# Building a helical binder against ribosomal protein L29

## The starting pose

The target is the bacterial 50S ribosomal protein L29, a small helical protein of the large ribosomal subunit. The sequence used here may be one domain of it.

Target sequence: MSFVSQIMRKASIVERSEVPTQEKATKFEELVDEAGMIRDRMEASFKRLSSNEMETLGPGRRKEIAQLTETILKLKSKRKEFRSETIH

The binder is a 66-residue minibinder made of three helices.

Starting binder sequence: MSEEEIKALVTKIVDKAKEEAGGDLAKFRELGFDAIKALEEADPDGELSQLMLQLLEAVDDYIENN

Folding the sequences together gives this model.
Amino acid sequence: MSFVSQIMRKASIVERSEVPTQEKATKFEELVDEAGMIRDRMEASFKRLSSNEMETLGPGRRKEIAQLTETILKLKSKRKEFRSETIH
Amino acid sequence: MSEEEIKALVTKIVDKAKEEAGGDLAKFRELGFDAIKALEEADPDGELSQLMLQLLEAVDDYIENN
């Protein structure tokens, strides 16, 4: 199971929970932080790849970083909704 | 931001990274990720999400095609 899938599964559980909306915002902030930490480790690893390693590992690592960045943006959008108490 | 403003800014950021990298793909990767990270830090709530996504796509496209 990919990191994106794990994060989005946790996000779905929070969205369906019966906790107050402000608590959902806090939990989504935690998910943003978790996804960010994973991506930061991948970025650091990606920047250190040699030319030889880049050919083998680069494409997969670049794609994972992009997917996590997109996921973070989705989580931030939901966090903003919960913080405004605008639920749809 | 309009779509035109987003495209213009993405082009400017990517072209600056290309120029500073001087043809060194490894340097371009570093500069591109730094620009994405700087934008994210300047926009903590993700309000410029389309700019972020288009910048990410443009950086990825250059790396993939070079």
């Amino acid at each position: 199971m990919s990191f994106v899938s794990q994060i989005m599964r946790k996000a779905s559980i929070v969205e369906r929970s019966e906790v107050p909306t402000q608590e959902k915002a806090t939990k989504f902030e935690e998910l943003v932080d978790e996804a960010g930490m994973i991506r930061d480790r991948m970025e650091a690893s990606f920047k250190r790849l040699s030319s030889n390693e880049m050919e083998t590992l680069g494409p997969g690592r670049r794609k994972e970083i992009a997917q996590l960045t997109e996921t973070i943006l989705k989580l931030k959008s939901k966090r903003k909704e919960f913080r405004s108490e605008t639920i749809h | 931001m309009s779509e035109e403003e987003i495209k213009a800014l993405v082009t400017k950021i990517v072209d600056k990274a290309k120029e500073e990298a001087g043809g060194d793909l490894a340097k371009f990767r570093e500069l591109g990720f730094d620009a994405i990270k700087a934008l994210e830090e300047a926009d903590p709530d993700g309000e410029l999400s389309q700019l972020m996504l288009q910048l990410l796509e443009a950086v990825d496209d250059y790396i993939e095609n070079n």

Helix 2, the loop after it and helix 3 face the target. On helix 2, the binder's Phe33 lies against the target's Phe46 and Ile65, while Arg29 reaches Phe46 and Met54. Charged pairs surround them: Asp34 with Lys47, Lys37 with Asp40, and Glu40 with Arg39. In the loop, Asp45 and Glu47 face the target's Arg79, Arg83 and Lys80. Helix 3 brings Ser49, Met52 and Leu53 to Leu73, with Leu56 further along at Ala66 and Thr69. Helix 1 has no listed contact with the target.

All structures and all changes in binding described here are computed by a structure prediction model; none has been measured in the lab.

## Helix 3 beside Leu73 and Arg62

The first mutant carries M52L, in the middle of helix 3. Predicted affinity increases, and M52L enters the parent sequence. Met52 rests on the target's Leu73; Leu52 keeps that contact and adds Thr69, while the binder's Phe33 also gains a contact with Glu43. Leucine is a compact, branched hydrophobic side chain, which probably suits this greasy spot at least as well as the longer methionine.

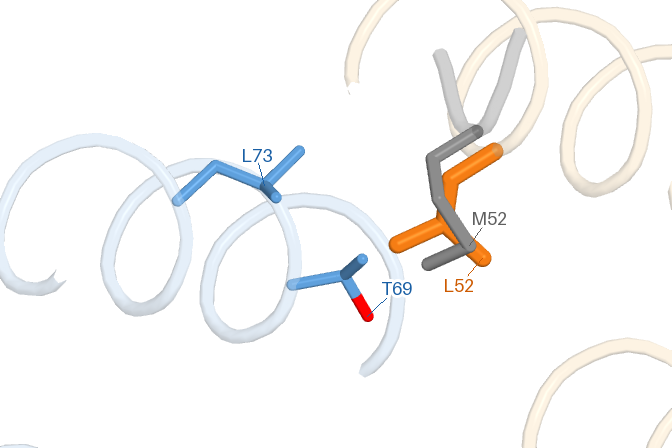
M52L on the binder, with the old side chain in gray, the new one in orange and the target's Thr69 and Leu73 in blue. In every panel, a dashed line is a polar contact in that particular model; the description keeps to bonds found in a majority of the models.

D60N, near the end of helix 3, leaves predicted affinity about where it was, so the parent sequence is unchanged. Asp60 lies against the target's Arg62, and Asn60 does the same. The mutation removes a negative charge beside an arginine, but no salt bridge is modelled there in the first place, which may be why little is lost.

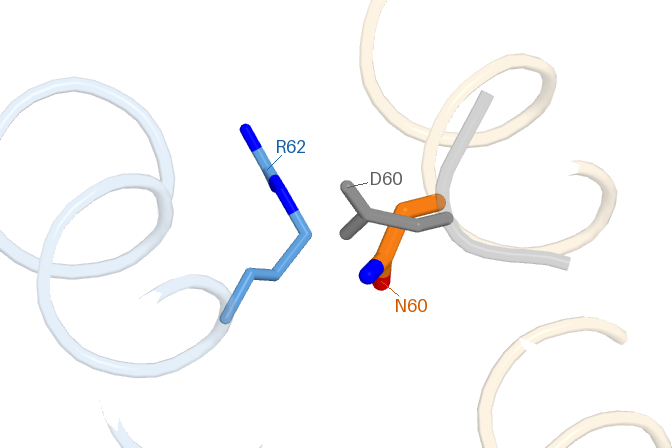
D60N on the binder, beside the target's Arg62.

## Helix 2 facing Arg39, Glu43 and Phe46

The mutant F33V/E40K/L56F combines two mutations on helix 2 with one on helix 3. Its predicted affinity decreases sharply, and the parent sequence stands. In the parent, Phe33 touches Glu43, Phe46, Lys47 and Ile65, Glu40 forms a salt bridge with Arg39, and Leu56 sits on Ala66 and Thr69. The mutant's modelled placement is too uncertain to read new contacts. E40K puts a positive charge where a negative one had faced Arg39, a likely contributor, but the three mutations cannot be separated.

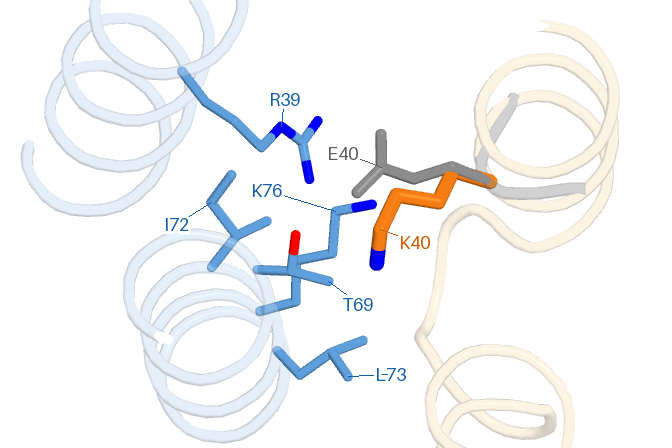
E40K laid onto the earlier design's pose, with the target's Arg39, Thr69, Ile72, Leu73 and Lys76.

The mutant F33P/K37W/E64R also spans helices 2 and 3. Predicted affinity decreases, and the parent sequence is kept. The binder settles in a different position: Pro33 meets Ala66, Thr69 and Glu70, and Trp37 covers Arg39, Glu43 and Ile65, but Lys37's salt bridge with Asp40 is gone. Glu64 loses its salt bridge with Arg62, and Arg64 finds no lasting partner. Arg29 trades Phe46 and Met54 for a salt bridge with Glu70, and Asp34 trades Lys47 for Arg62. Proline tends to disrupt helices, so F33P may contribute, though the trio does not isolate it.

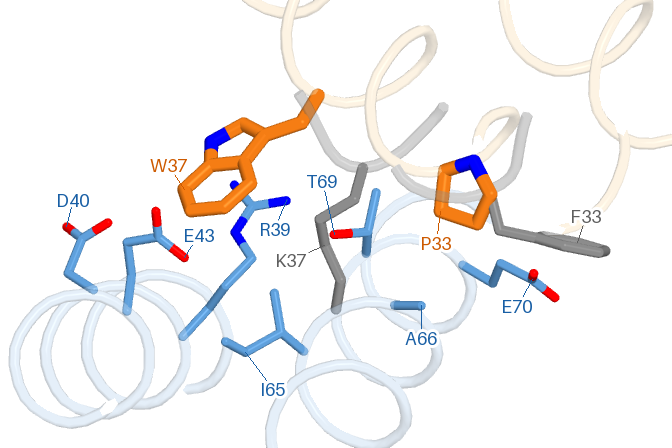
F33P and K37W, with the old binder laid onto the new pose, near the target's Arg39, Asp40, Glu43, Ile65, Ala66, Thr69 and Glu70.

E41K reverses a charge near the end of helix 2. Predicted affinity decreases by a large margin, leaving the parent sequence as it was. Neither Glu41 nor Lys41 has a lasting contact with the target, yet the whole pose moves. Phe33 leaves Glu43 for Ala66 and Thr69, Lys37 gains a salt bridge with Glu43, and Arg29 loses Phe46 and Met54. These exchanges do not clearly explain so large a drop.

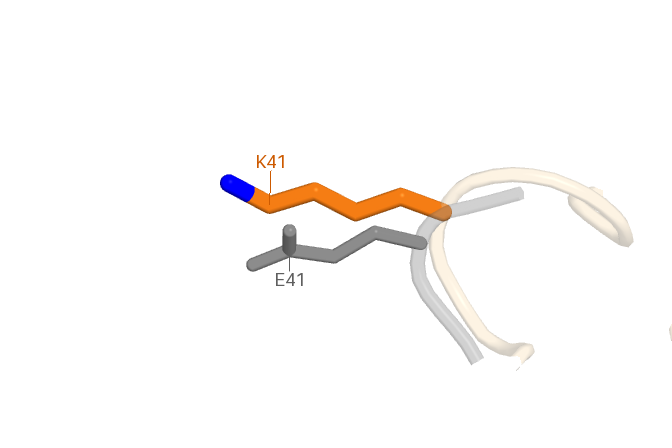
E41K on the binder, with no target residue close enough to be drawn.

K37T replaces a long, charged side chain on helix 2 with a short, polar one. On its own it brings a large decrease in predicted affinity, and the parent sequence holds. Lys37 sits near the like-charged Arg39 but forms a salt bridge with Asp40; Thr37 only grazes Arg39, Glu43 and Thr69. The pose shifts again: Glu40 gains Leu73 and a salt bridge with Lys76, while Arg29 loses Phe46 and Met54. Losing the pairing with Asp40, without a firm replacement, is a plausible part of the cost.

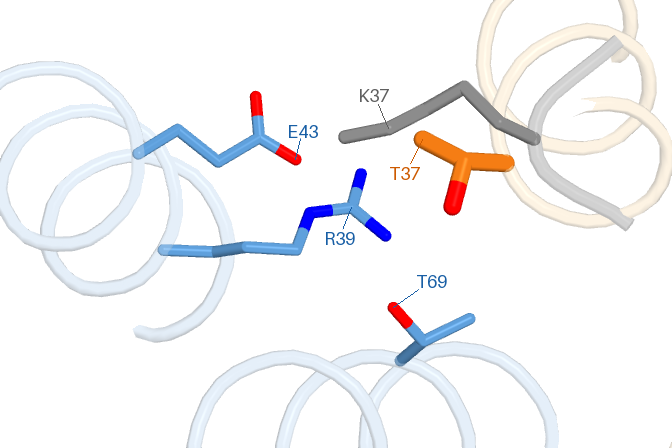
K37T, with the old binder laid onto the new pose, near the target's Arg39, Glu43 and Thr69.

A26E places a long acidic side chain at the start of helix 2. Predicted affinity falls steeply, and the parent sequence is retained. Ala26 makes no lasting contact with the target, and the mutant's placement is too uncertain for Glu26's contacts to be trusted. Alanine is small and uncharged, so the added bulk or charge may be unwelcome here, but the contacts cannot say which.

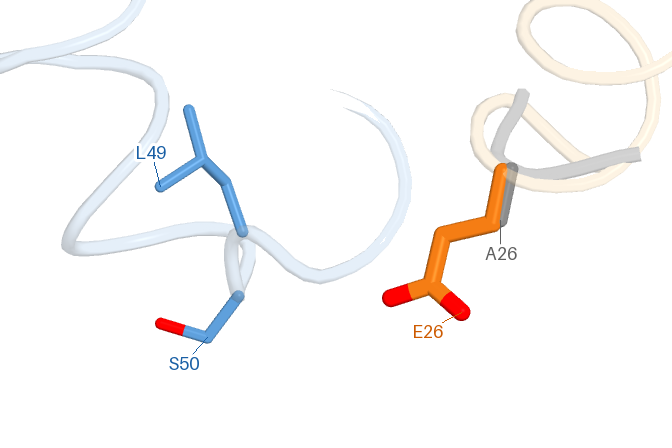
A26E on the binder, near the target's Leu49 and Ser50.

The mutant F33Y/K37T/I63V pairs two helix 2 mutations with one near the end of helix 3. Predicted affinity increases, and all three mutations join the parent sequence. In a shifted pose, Tyr33 rests on Arg62 and Ala66 instead of the Phe46 region, and Thr37 hydrogen-bonds to Thr69. Asp34 exchanges Lys47 for a salt bridge with Arg62, and Glu40 reaches Ile72 and Leu73. Arg29 gives up Phe46 and Met54, and Val63 loses the contacts Ile63 had with Phe46 and Arg62. Tyrosine, both aromatic and polar, plausibly suits a place beside an arginine and an alanine. K37T alone fares badly in the earlier background, so its value appears to depend on its companions.

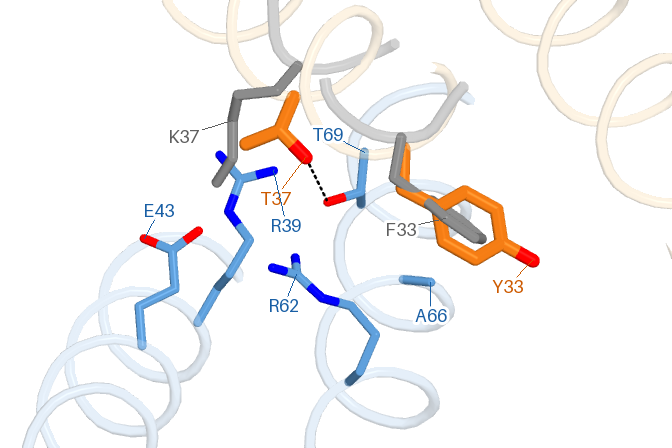
F33Y and K37T, with the old binder laid onto the new pose, near the target's Arg39, Glu43, Arg62, Ala66 and Thr69.

## The loop and helix 3 around Leu73 and Ser77

The mutant E47I/S49N/L52I/L53I changes one loop residue and three on helix 3. It suffers a large decrease in predicted affinity, so the parent sequence remains. Glu47's salt bridge with Lys80 gives way to a slight touch from Ile47. Asn49 gains hydrogen bonds to Ser77 and to the backbone of Leu73, Ile52 stays on Leu73, and Ile53 keeps Leu73 but loses Lys74. The binder also shifts, costing Asp34 its salt bridge with Arg62 and moving Tyr33 from Ala66 to Phe46. Removing the acidic Glu47 from a basic stretch is one likely cost; the four mutations are not separated.

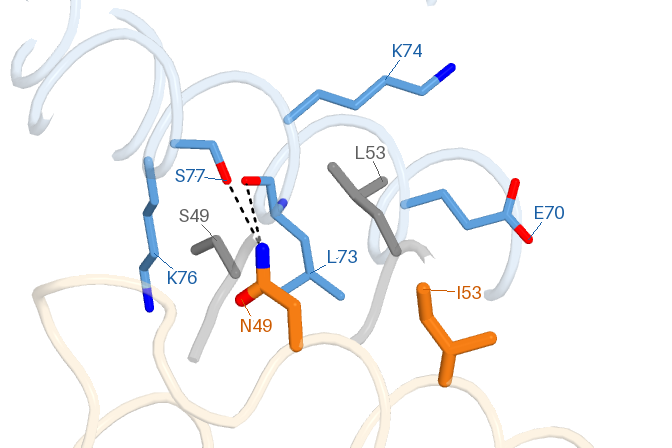
S49N and L53I on helix 3, near the target's Glu70, Leu73, Lys74, Lys76 and Ser77.

Q50R sits next door on helix 3. This single mutation makes predicted affinity decrease strongly, and the parent sequence does not change. Gln50 forms a hydrogen bond to the target's Ser77; Arg50 has no lasting target contact. The uncharged glutamine is probably better suited than another positive charge in a neighborhood that includes Lys74, Lys76 and Arg79.

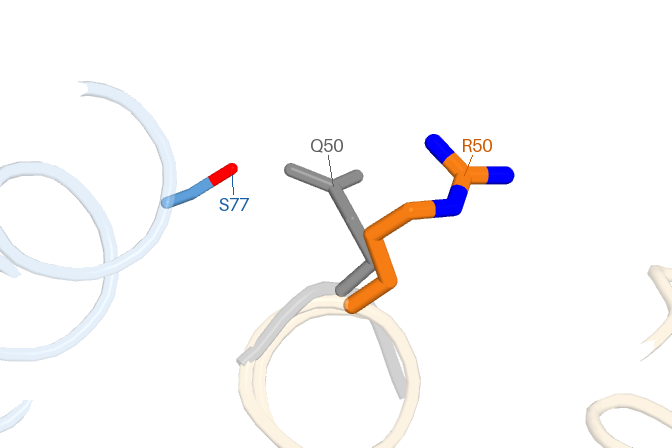
Q50R on the binder, near the target's Ser77.

## Charges along helix 2 and the loop

E41K returns, now in the shifted pose. This time predicted affinity is essentially unchanged, and the parent sequence keeps Glu41. Here Glu41 has a salt bridge with Arg39 but lies close to the like-charged Asp40 and Glu43. Lys41 forms a salt bridge with Glu43 instead and rests against Arg39. With both charges available on the target, one attraction may simply replace the other.

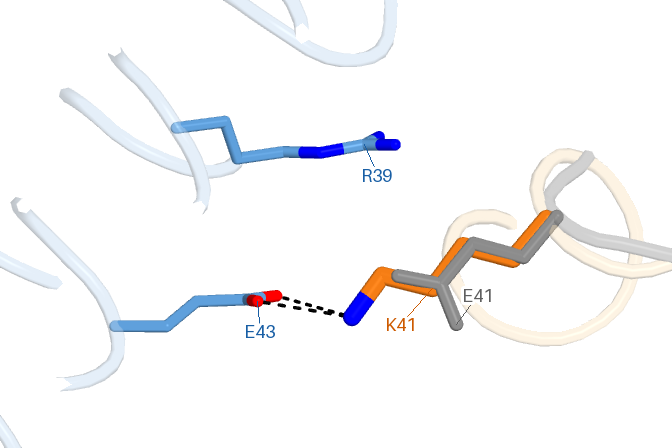
E41K on the binder, between the target's Arg39 and Glu43.

The mutant D34N/G46R/S49L/L53I runs from helix 2 through the loop into helix 3. Its predicted affinity decreases greatly, and the parent sequence is left alone. Asp34 forms a salt bridge with Arg62, Gly46 lightly touches Lys76, Arg79 and Lys80, Ser49 sits on Leu73 and Ser77, and Leu53 covers Leu73 and Lys74. The new placement cannot be modelled with confidence. D34N removes a negative charge and G46R adds a positive one, both likely to weaken attraction to a basic surface, but neither is isolated.

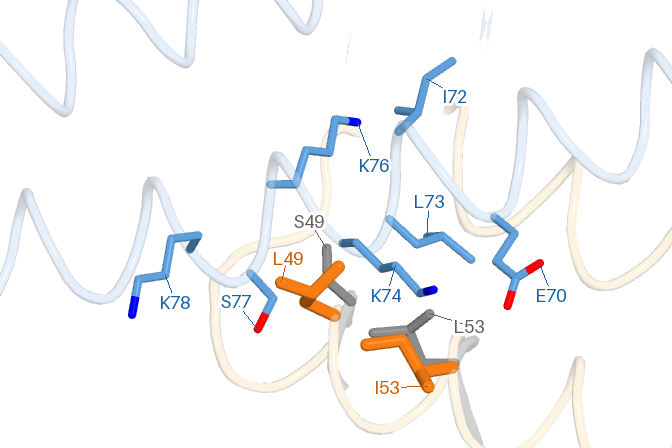
S49L and L53I laid onto the earlier design's pose, near the target's Glu70, Ile72, Leu73, Lys74, Lys76, Ser77 and Lys78.

## The Glu40 contact and the binder's outer positions

The mutant A35V/I36V/E40D/D60N has three mutations on helix 2 and one on helix 3. Predicted affinity increases, and all four are carried into the parent sequence. Asp40 keeps the salt bridges with Arg39 and Lys76, the backbone hydrogen bond to Lys76 and the contact with Leu73, losing only Ile72. Val36 grazes Thr69 and Leu73 as Ile36 did, and positions 35 and 60 have no lasting target contact before or after. Keeping the acidic charge at 40 probably preserves the interface, but the contacts do not show where the gain arises.

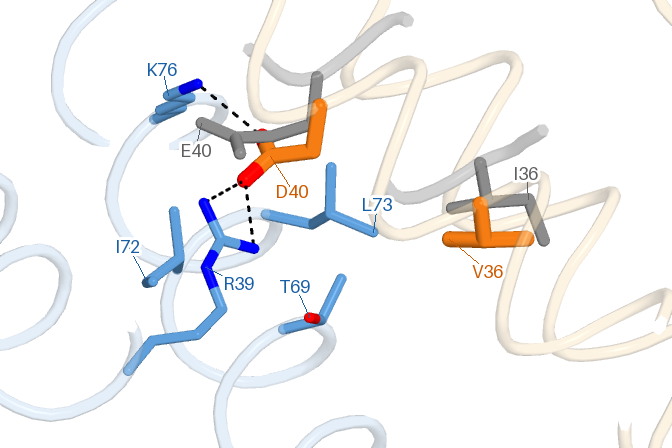
E40D and I36V on helix 2, near the target's Arg39, Thr69, Ile72, Leu73 and Lys76.

S49T adds a single methyl group near the start of helix 3. Predicted affinity drops heavily, and the parent sequence is untouched. Ser49 lightly meets Leu73, Lys76 and Ser77, whereas the mutant's placement is too uncertain to show what Thr49 does. A likely reading is that space is tight here and only a very small side chain fits comfortably.

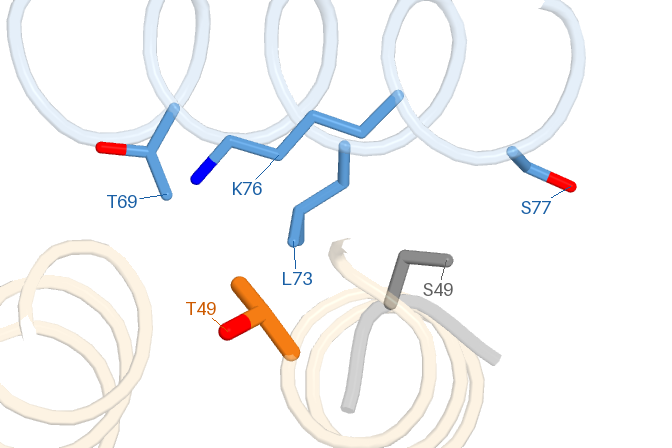
S49T laid onto the earlier design's pose, near the target's Thr69, Leu73, Lys76 and Ser77.

E64A trims a charged side chain close to the end of helix 3. Predicted affinity holds steady, and Glu64 stays in the parent sequence. Neither residue has a lasting contact with the target in this pose, which probably explains why removing the charge matters so little.

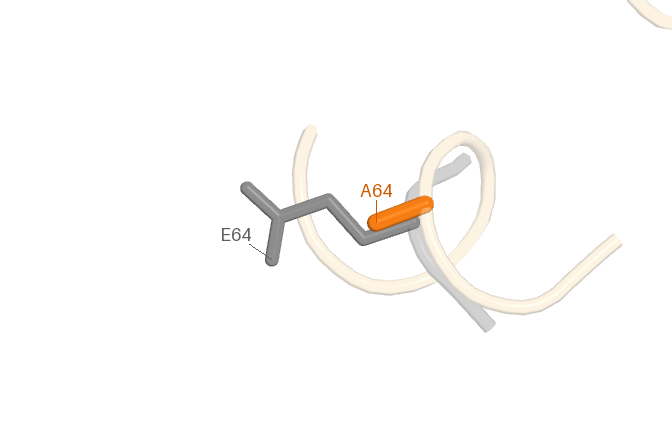
E64A on the binder, with no target residue close enough to be drawn.

K12R exchanges one positive residue for another on helix 1. It produces no real change in predicted affinity, so Lys12 remains in the parent sequence. The position lies away from the target and its charge is preserved, so a neutral result is unsurprising.

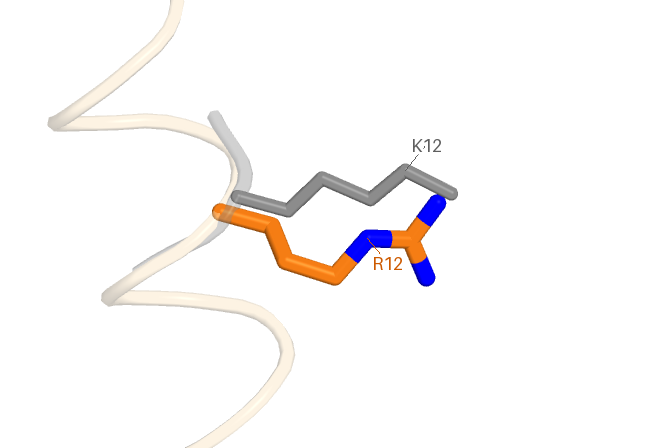
K12R on helix 1, with no target residue close enough to be drawn.

## Arg62, Ala66 and Glu70 across both helices

The mutant E30R/Y33E/L56K places three new charges on helices 2 and 3. Predicted affinity stays about level, and the parent sequence is not replaced. Glu30's salt bridge with Arg62 is lost, leaving Arg30 against a like charge. Glu33 still lies on Ala66, and Lys56 still lies on Glu70. The new acid at 33 and base at 56 may offset the loss at 30, although no new salt bridge is modelled.

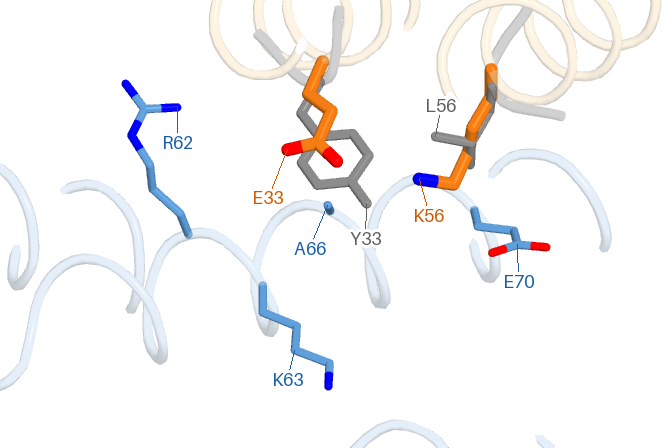
L56K and Y33E on the binder, near the target's Arg62, Lys63, Ala66 and Glu70.

The mutant Y33F/L52T/L56K touches the same region and adds position 52. Here predicted affinity decreases by a wide margin, and the parent sequence persists. Phe33 keeps Ala66 and adds Glu70, Thr52 stays against Leu73, and Lys56 remains by Glu70. L56K is also present in the preceding mutant without a loss, so suspicion shifts toward the other two. Threonine is smaller and more polar than leucine, a probable handicap against Leu73, but Y33F may contribute as well.

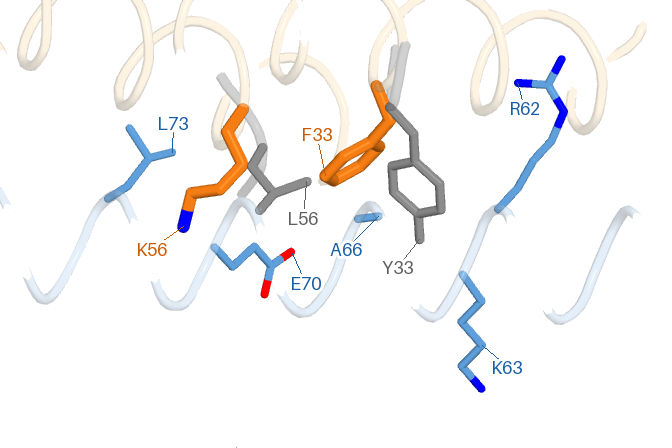
Y33F and L56K on the binder, near the target's Arg62, Lys63, Ala66, Glu70 and Leu73.

The mutant V36I/T37K/L56M changes two helix 2 residues and one on helix 3. Predicted affinity is practically the same, and the parent sequence stays in place. Ile36 grazes Thr69 and Leu73 just as Val36 did. Lys37 gives up the hydrogen bond to Thr69 but gains a salt bridge with Glu43, and Met56 adds Thr69 to Glu70. Ser49 gains Lys76, while Glu41 loses its salt bridge with Arg39. Gains and losses of similar kinds may balance.

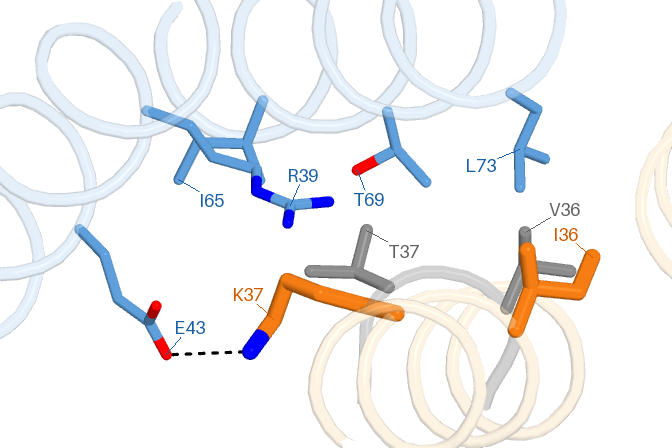
T37K and V36I on the binder, near the target's Arg39, Glu43, Ile65, Thr69 and Leu73.

## The assembled interface

The best design overall is the mutant that brought in A35V/I36V/E40D/D60N, on top of M52L and F33Y/K37T/I63V. Compared with the starting design, its predicted affinity shows a large increase, and its modelled interface is confident.

Final binder sequence: MSEEEIKALVTKIVDKAKEEAGGDLAKFRELGYDVVTALDEADPDGELSQLLLQLLEAVNDYVENN

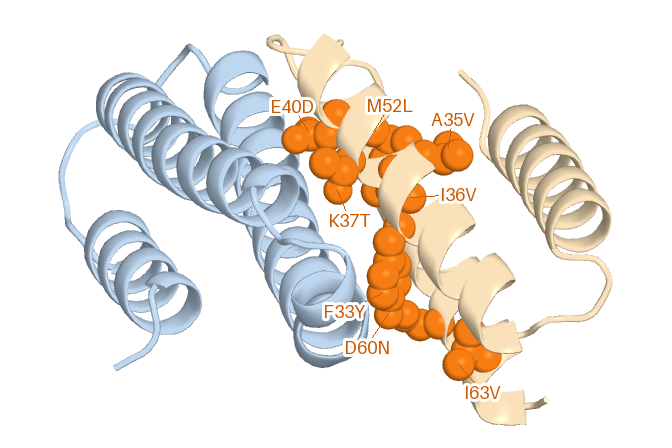
The whole final complex, with the target in pale blue, the binder in pale orange and the side chains that differ from the start as orange spheres.

## What this target wants from a binder

The predictions favor a binder that sets acidic residues against the target's basic ones and leucines against Leu73. On helix 2, Asp34 answers Arg62, and an acidic residue at 40 answers Arg39 and Lys76; Asp40 does this in the best design. Losing the acid at either position accompanies large decreases, though always alongside other mutations. Glu30 also pairs with Arg62, but its reversal is tolerated within one trio.

On helix 3, the predictions favor leucine at 52 and 53. M52L is the clearest evidence; isoleucine or threonine at these positions appears only in weaker combinations. Position 49 calls for serine, since even threonine alone is costly, and position 50 for an uncharged, polar glutamine that can reach Ser77. Position 56 is more forgiving: lysine and methionine each appear there without a loss.

Tyrosine at 33 belongs to the better pose, yet glutamate is tolerated there in company. Position 37 depends on context: threonine hurts alone in the earlier pose, helps alongside F33Y and I63V, and can later give way to lysine within a neutral trio. Position 41 is just as dependent on the pose.

What to avoid, on these predictions, is added positive charge near Lys76, Arg79 and Lys80, extra bulk at 49, and glutamate at 26. Positions away from the target, such as 12 and 64, offer little to gain from the changes tried.